Nanobody substitutions against the 13 kDa ribonucleoprotein-associated protein of Eremothecium gossypii

Target sequence: MSSTPNPKAFPLADAALTQQILDVVQQASNMRQLKKGANEATKTLNRGISEFIIMAADCEPIEILLHLPLLCEDKNVPYVFVPSRVALGRACGVSRPVIAASITTNDASAIKSQIYAVKDKIETLLI

Starting nanobody: QVQLVESGGGLVRPGGSLRLSCAASGSKVKIFALGWYRQAPGKQRELVARILGERRRNYADSVKGRFTISRDNAKNAVYLQMNSLKPEDTAVYYCNAESGDGGYQEYWGQGTQVTVSS

Co-folded model of the target and the binder:
């Protein structure tokens, strides 16, 4: 158990925001607006269809994720770390850990307002 | 191949100021993040300040309000303004660069000594 998160896992969501993010991830999974995995997240960024990216701060080694913050900055896409890859996996609807996920764009989505509320909060962390 | 050269270290009295500079050279690789880490004797290297893109500044809690990071993208240079220096800030300061070109790559400078002593 790490007592000090990696400084490159920035920004890290607090407990309240983490729960809000994981709730939206679960809803996005149910609506098929979610891609799981670092490779799939990268593809959504390159295709311009990502609303925001979620990563797990307890990924070891974390370097396998670190191109994602850089790519997000290049594409102007919000991104955030949550503390636990196990919790992210559960929110994604799988029984395995998930180290990265992407909420994908759907203009007609029933959860669009919830997605945008989370994007706004993430963007305040990125200031 | 990216090369990082630090400058601006030295000896300063408590309460004083220093400005560290670091320039990335020797490559056309786009540098997305630049930062400063430090390592005191017997301690692990720790983040001091990091700037990712043009708008993301992350500071260690121990330096918030005293240190300011800035970058000049045209020169691929990063600066650390260190004010109100304390003996606890004594360390070798290392410049760090991160690139996503061709996958994640990380580059380190050789370090510059900062000593805060009366």
């Amino acid at each position: 158990m790490s007592s000090t998160p990696n400084p490159k896992a920035f920004p890290l969501a607090d407990a309240a925001l983490t729960q809000q993010i994981l709730d939206v991830v679960q809803q996005a999974s149910n609506m098929r607006q979610l891609k799981k995995g670092a490779n799939e997240a990268t593809k959504t960024l390159n295709r311009g269809i990502s609303e925001f990216i979620i990563m797990a701060a307890d990924c070891e080694p974390i370097e396998i994720l670190l191109h994602l913050p850089l790519l997000c900055e290049d594409k102007n896409v919000p991104y955030v770390f949550v503390p636990s890859r196990v919790a992210l996996g559960r929110a994604c609807g799988v029984s395995r850990p998930v180290i990265a996920a992407s909420i994908t764009t759907n203009d007609a989505s029933a959860i669009k307002s919830q997605i945008y509320a989370v994007k706004d909060k993430i963007e305040t962390l990125l200031i | 191949q990216v090369q990082l050269v630090e400058s601006g270290g030295g000896l300063v009295r408590p309460g004083g100021s220093l400005r560290l500079s670091c320039a990335a050279s020797g490559s056309k690789v786009k540098i997305f993040a630049l930062g400063w880490y430090r390592q005191a004797p017997g301690k692990q290297r720790e983040l001091v300040a990091r700037i990712l893109g043009e708008r993301r500044r992350n500071y260690a809690d121990s330096v918030k309000g005293r240190f300011t990071i800035s970058r000049d993208n045209a020169k691929n240079a990063v600066y650390l303004q260190m004010n109100s220096l304390k003996p606890e800030d004594t360390a070798v300061y290392y410049c760090n660069a991160e690139s996503g070109d061709g996958g994640y790559q990380e580059y380190w400078g050789q370090g510059t000594q900062v000593t805060v002593s009366s």

The site combines the target's helical residues Glu63, Leu66, His67, Pro69, Leu70, Leu71, Glu73 and Asp74 with strand residue Tyr79 and loop residues Pro7, Lys8, Phe10, Asn76 and Leu126. Numbering runs sequentially along each chain, not by an antibody scheme, and every substitution is in the nanobody. All structures and outcomes come from computation, not experiment.

Trial 1. Asparagine 58 to tyrosine, in CDR2, replaces a residue resting against target Phe10. Introduce it and the prediction is no real shift in binding, so Asn58 stays. The tyrosine makes no lasting contact with the target, suggesting that the original contact contributes little here.

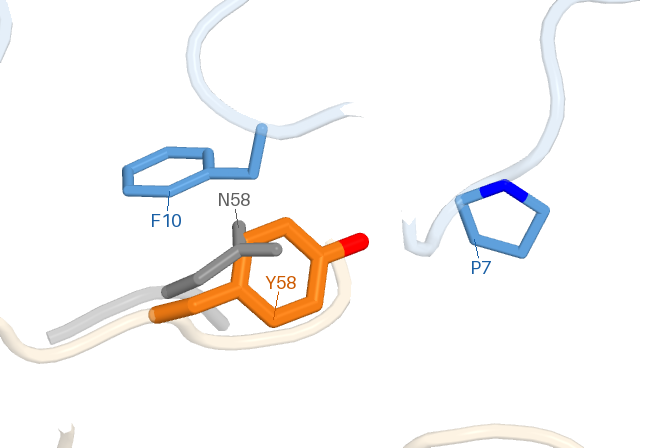
Asparagine 58 to tyrosine near target Pro7 and Phe10, with the old side chain gray, the new one orange and target residues blue. Each close-up shows one of several predicted models, with close polar atoms joined by dashes; the text goes by what most predictions agree on, which may be fewer bonds.

Trial 2. Arginine 50 to tryptophan changes a CDR2 residue lying against target Lys8. Relative to the current lead, this is likely very detrimental to binding and is dropped. No reliable bound arrangement emerges; possibly the rigid rings cannot fit where the flexible arginine does.

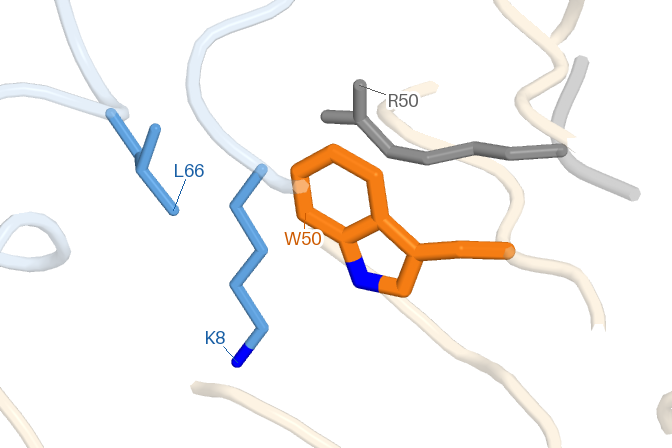
Arginine 50 to tryptophan, with target Lys8 and Leu66.

Trial 3. Arginine 56 to tryptophan replaces a CDR2 residue that touches target Glu73 and Leu126, forming a salt bridge with the former and a hydrogen bond to the latter's backbone. Next to the current lead, the variant is predicted to bind worse, and Arg56 stays. Tryptophan touches target Phe10, Glu73, Tyr79 and Leu126 and hydrogen-bonds to Glu73 and Tyr79. The broader contact apparently cannot repay the lost charge pair and backbone bond.

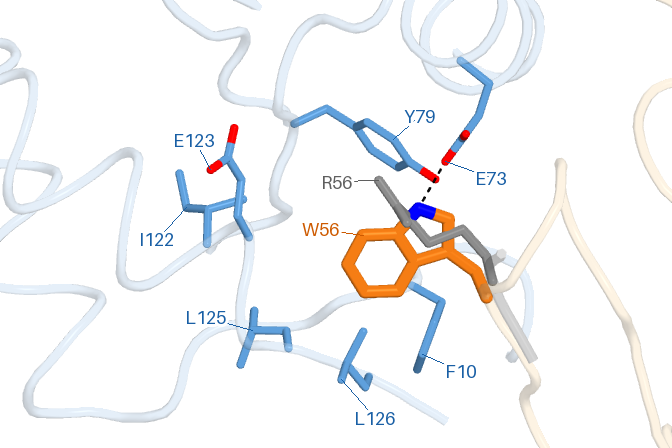
Arginine 56 to tryptophan, with target residues including Phe10, Glu73, Tyr79 and Leu126.

Trial 4. Arginine 57 to histidine alters a CDR2 residue that only grazes target Phe10. The computed result is essentially unchanged binding, and the lead stands. Histidine is equally peripheral, which probably explains the indifference.

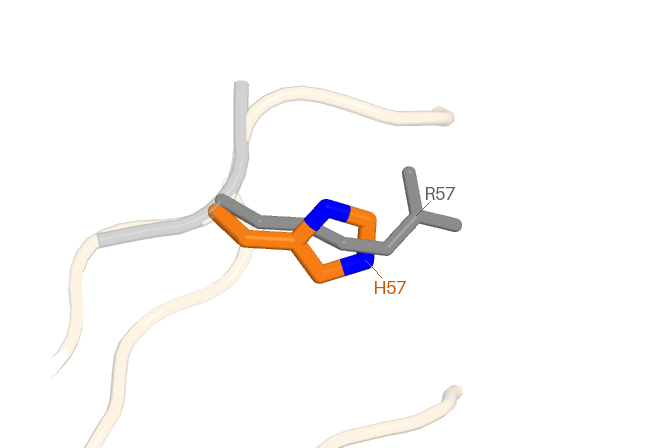
Arginine 57 to histidine, with no target residue near enough to draw.

Trial 5. Tyrosine 104 to aspartate removes a CDR3 ring that hydrogen-bonds to target Lys8 and sits against Glu63 and Leu66. This is likely highly detrimental to binding and is discarded. The variant cannot be placed with confidence. Aspartate plausibly covers too little of the helix and brings negative charge near target Glu63.

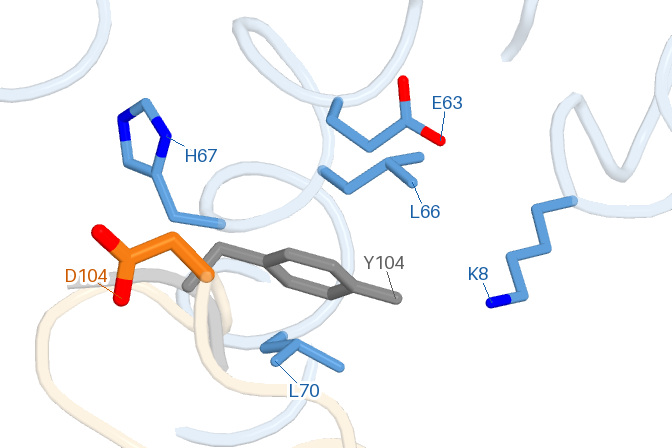
Tyrosine 104 to aspartate, the variant overlaid on the earlier design's pose, with target Lys8, Glu63, Leu66, His67 and Leu70.

Trial 6. Phenylalanine 32 to methionine changes the CDR1 residue resting on target Leu70. The variant is predicted to bind better and becomes the current lead. Methionine touches the same leucine, so the contacts do not explain the gain, though a flexible hydrophobic chain may fit more closely.

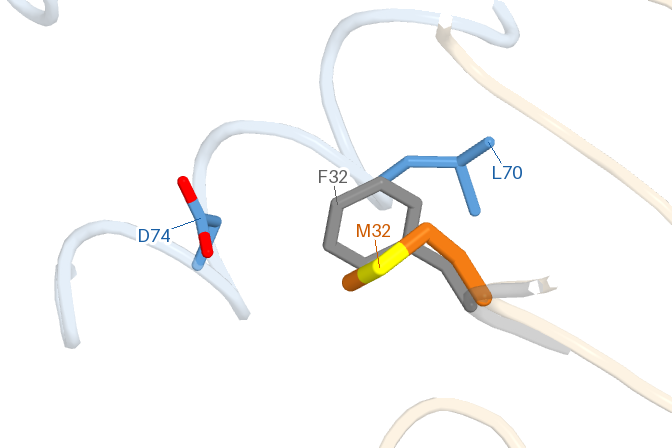
Phenylalanine 32 to methionine, with target Leu70 and Asp74.

Trial 7. Tyrosine 104 to phenylalanine deletes the hydroxyl from a residue that now hydrogen-bonds to target Lys8 and covers Leu66, His67 and Leu70. Introduce it and modelled binding hardly moves, so Tyr104 remains. The ring keeps those helix contacts and adds Glu63. Target Lys8 instead hydrogen-bonds to nanobody Tyr37 and Asn96, while coming close to the like-charged Arg50. The hydroxyl seems dispensable, perhaps because the lysine finds other partners.

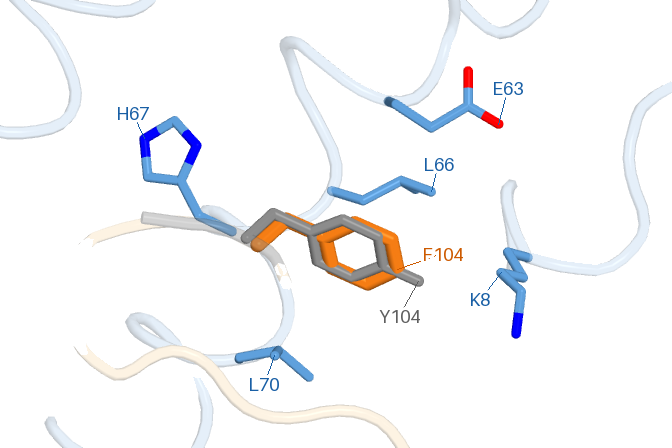
Tyrosine 104 to phenylalanine, with target Lys8, Glu63, Leu66, His67 and Leu70.

Trial 8. Tyrosine 104 to leucine puts an aliphatic chain in place of the ring that meets target Lys8, Leu66, His67 and Leu70. This is likely strongly detrimental to binding and is not kept. Leucine reaches only Leu66, although nanobody Glu98 gains a salt bridge with target Lys8. Hydrophobicity alone appears insufficient without a broad, flat ring.

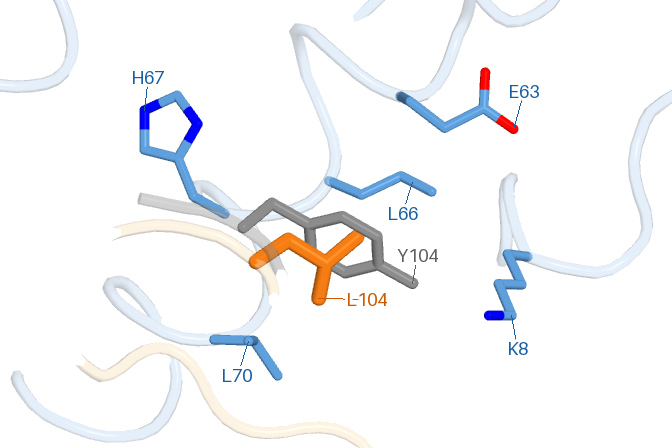
Tyrosine 104 to leucine, with target Lys8, Glu63, Leu66, His67 and Leu70.

Trial 9. Leucine 52 to lysine changes a CDR2 residue nestled against target Pro69, Leu70 and Glu73. Next to the current lead, the variant is expected to bind worse, so Leu52 stays. Lysine hydrogen-bonds to target Tyr79 but leaves Pro69 and forms no salt bridge with Glu73. Elsewhere, nanobody Tyr104 gains target Glu63, and nanobody Asn58 loses a hydrogen bond to the target's Pro7 backbone. An unpaired charge may be costly in this partly nonpolar spot.

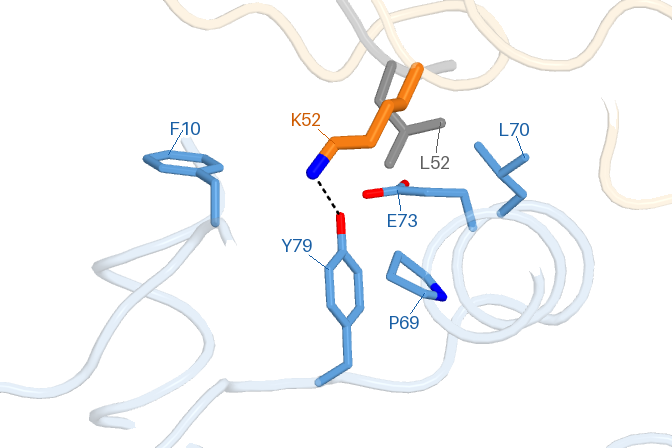
Leucine 52 to lysine, with target Phe10, Pro69, Leu70, Glu73 and Tyr79.

Trial 10. Glutamate 98 to valine replaces a CDR3 residue lying against target Lys8. The prediction is a steep decline in binding, and the variant is set aside. It yields no trustworthy complex, so the cause is uncertain, but losing negative charge beside the lysine is a reasonable explanation.

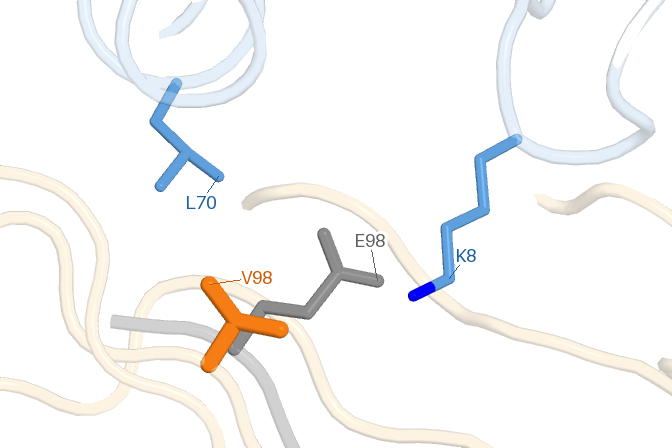
Glutamate 98 to valine, with target Lys8 and Leu70.

Trial 11. Tyrosine 104 to glutamine offers a neutral polar chain to the tyrosine's partners, target Lys8, Leu66, His67 and Leu70. This is likely severely detrimental to binding, and Tyr104 stays. Glutamine retains both leucines but loses His67 and the hydrogen bond, while nanobody Glu98 forms a salt bridge with target Lys8. Again, the missing ring seems the likeliest cause.

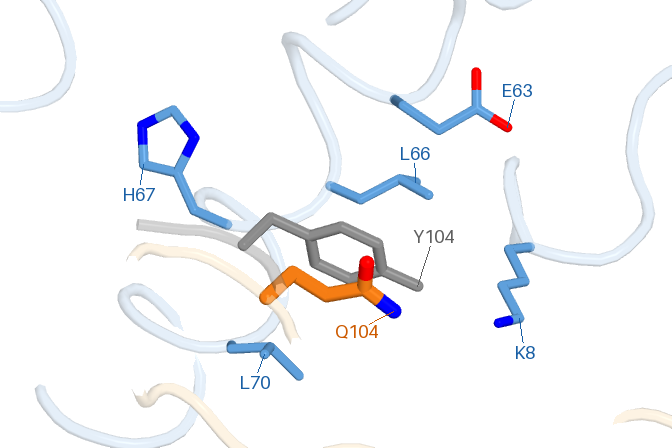
Tyrosine 104 to glutamine, with target Lys8, Glu63, Leu66, His67 and Leu70.

Trial 12. Asparagine 58 to glutamine lengthens a residue that, in the current lead, touches target Phe10 and hydrogen-bonds to the Pro7 backbone. The variant is predicted to bind better and takes the lead, carrying Met32 with it. Both interactions persist, and nanobody Tyr104 picks up target Glu63. The extra methylene may let the amide reach the backbone more comfortably, though the contacts alone do not settle this.

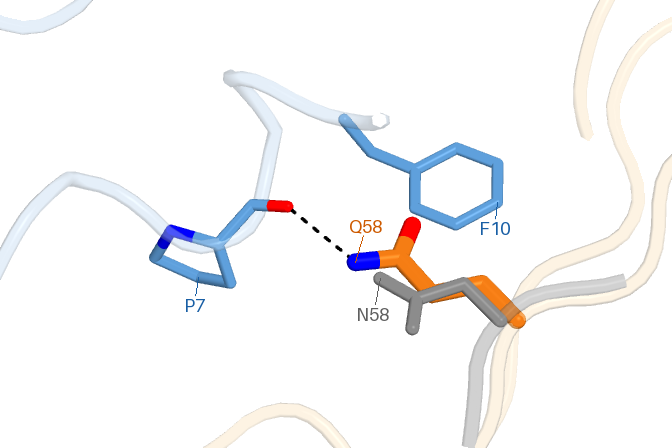
Asparagine 58 to glutamine, with target Pro7 and Phe10.

Trial 13. Leucine 52 to tyrosine enlarges a residue now resting on target Glu73. Introduce it and predicted binding falls sharply, so the lead is unchanged. Tyrosine still touches Glu73, but nanobody Arg50 loses target Lys8 and nanobody Tyr104 loses target Glu63. The bulky ring may push other parts of the interface out of place.

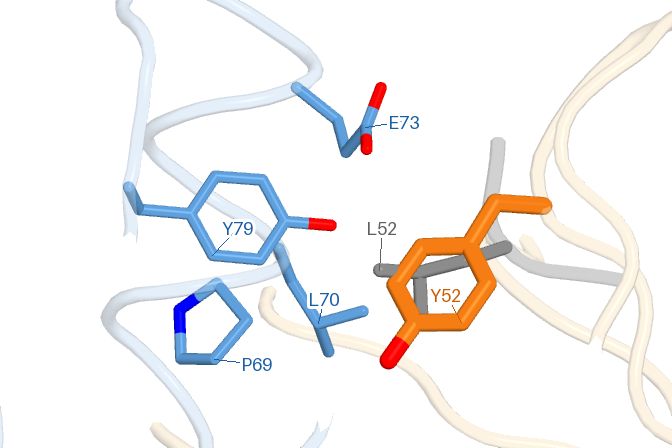
Leucine 52 to tyrosine, with target Pro69, Leu70, Glu73 and Tyr79.

Trial 14. Tyrosine 104 to aspartate is tried on the current lead, where the tyrosine hydrogen-bonds to target Lys8 and touches Glu63, Leu66 and Leu70. It is likely very detrimental to binding here too and is dropped. Aspartate merely brushes Glu63, and a new contact between nanobody Arg56 and target Phe10 evidently cannot offset the lost helix coverage.

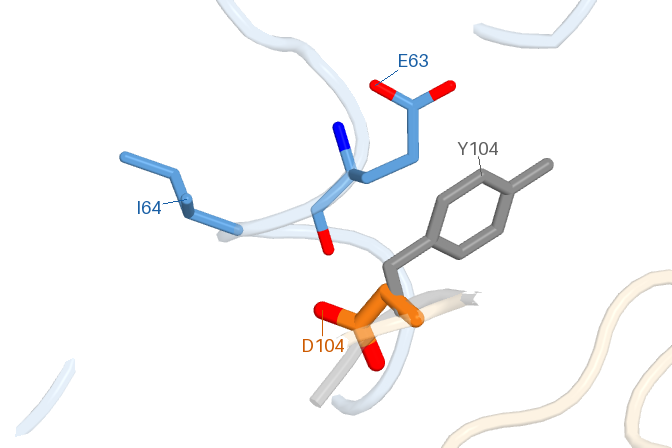
Tyrosine 104 to aspartate, the old binder overlaid on the new pose, with target Glu63 and Ile64.

Trial 15. Lysine 30 to arginine changes a CDR1 residue that formed a salt bridge with target Asp74 at the start but now scarcely reaches it. The variant is expected to bind better and becomes the current lead. Arginine restores the salt bridge, and nanobody Tyr104 regains target His67. The longer reach and broad guanidinium group probably engage the carboxylate more steadily.

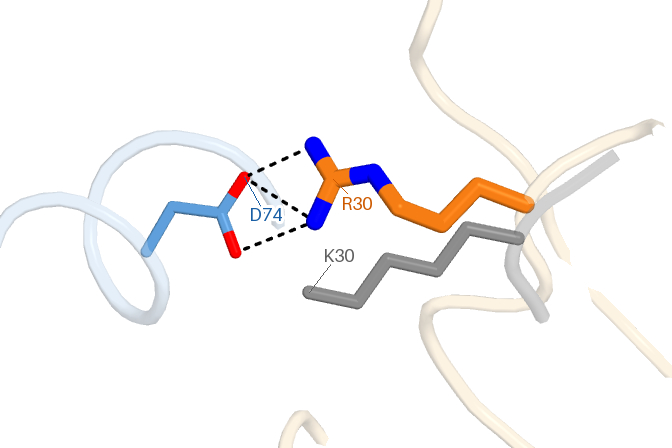
Lysine 30 to arginine, with target Asp74.

Trial 16. Leucine 52 to isoleucine reshapes a residue that now only skims target Phe10, Pro69, Leu70, Glu73 and Tyr79. The computed result is no appreciable shift in binding, and Leu52 is retained. Isoleucine settles against Phe10 and Glu73, suggesting that either medium-sized aliphatic chain suits this space.

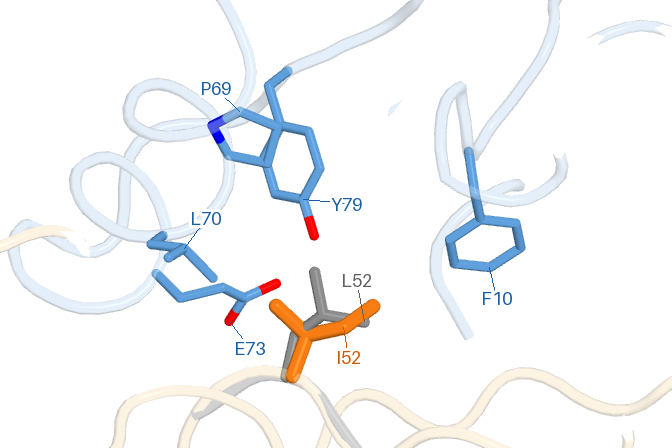
Leucine 52 to isoleucine, with target Phe10, Pro69, Leu70, Glu73 and Tyr79.

Trial 17. Glutamine 58 to leucine removes the amide from a residue that touches target Phe10 and hydrogen-bonds to the Pro7 backbone. This is likely detrimental to binding, and Gln58 stays. Leucine keeps Phe10 but cannot make the hydrogen bond. Nanobody Leu52 gains target Glu73, and nanobody Arg56 bonds to the target's Leu126 backbone, without making up the difference. Glutamine's advantage therefore seems to rest on a well-placed amide.

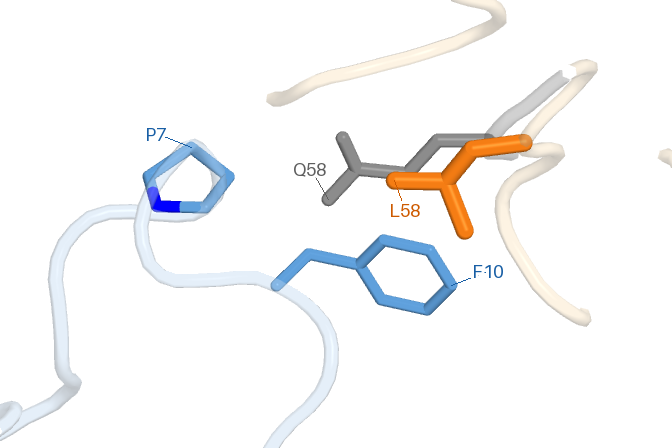
Glutamine 58 to leucine, with target Pro7 and Phe10.

The best design is the lead from trial 15, combining lysine 30 to arginine, phenylalanine 32 to methionine and asparagine 58 to glutamine. It is predicted to bind far better than the starting nanobody, with a confidently modelled interface.

Final nanobody: QVQLVESGGGLVRPGGSLRLSCAASGSKVRIMALGWYRQAPGKQRELVARILGERRRQYADSVKGRFTISRDNAKNAVYLQMNSLKPEDTAVYYCNAESGDGGYQEYWGQGTQVTVSS

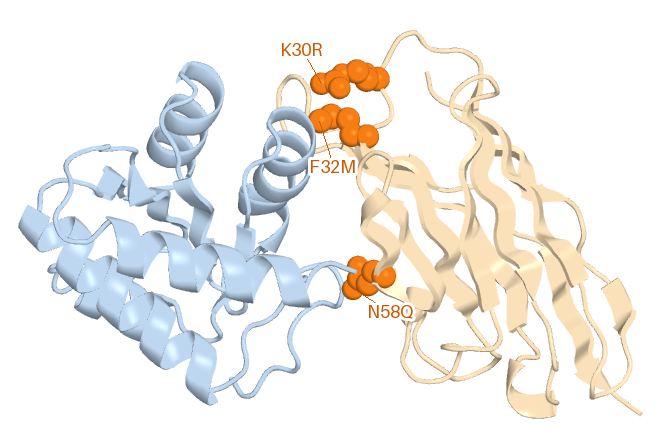
The whole final complex, with the target pale blue, the nanobody pale orange and the side chains that differ from the start as orange spheres.

The predictions favor a binder that covers the target's helix and answers the charges around it. Position 104 needs an aromatic ring, tyrosine or phenylalanine, across target Glu63, Leu66, His67 and Leu70, and methionine is preferred to phenylalanine at 32 against Leu70. Arginines at 30 and 56 pair with target Asp74 and Glu73. Target Lys8 is met by the binder's Arg50, Glu98, Tyr104 and Glu106, the last forming an untested salt bridge. Glutamine at 58 suits the target's Pro7 backbone and Phe10, beside the untested framework contact of Leu47 with Pro7. Position 52 takes leucine or isoleucine, while 57 accepts arginine or histidine.

The predictions disfavor nonaromatic residues at 104, tryptophan at 50 or 56, lysine or tyrosine at 52, valine at 98 and leucine in place of glutamine at 58. They favor modest refinements of reach and flexibility that preserve each position's chemical character.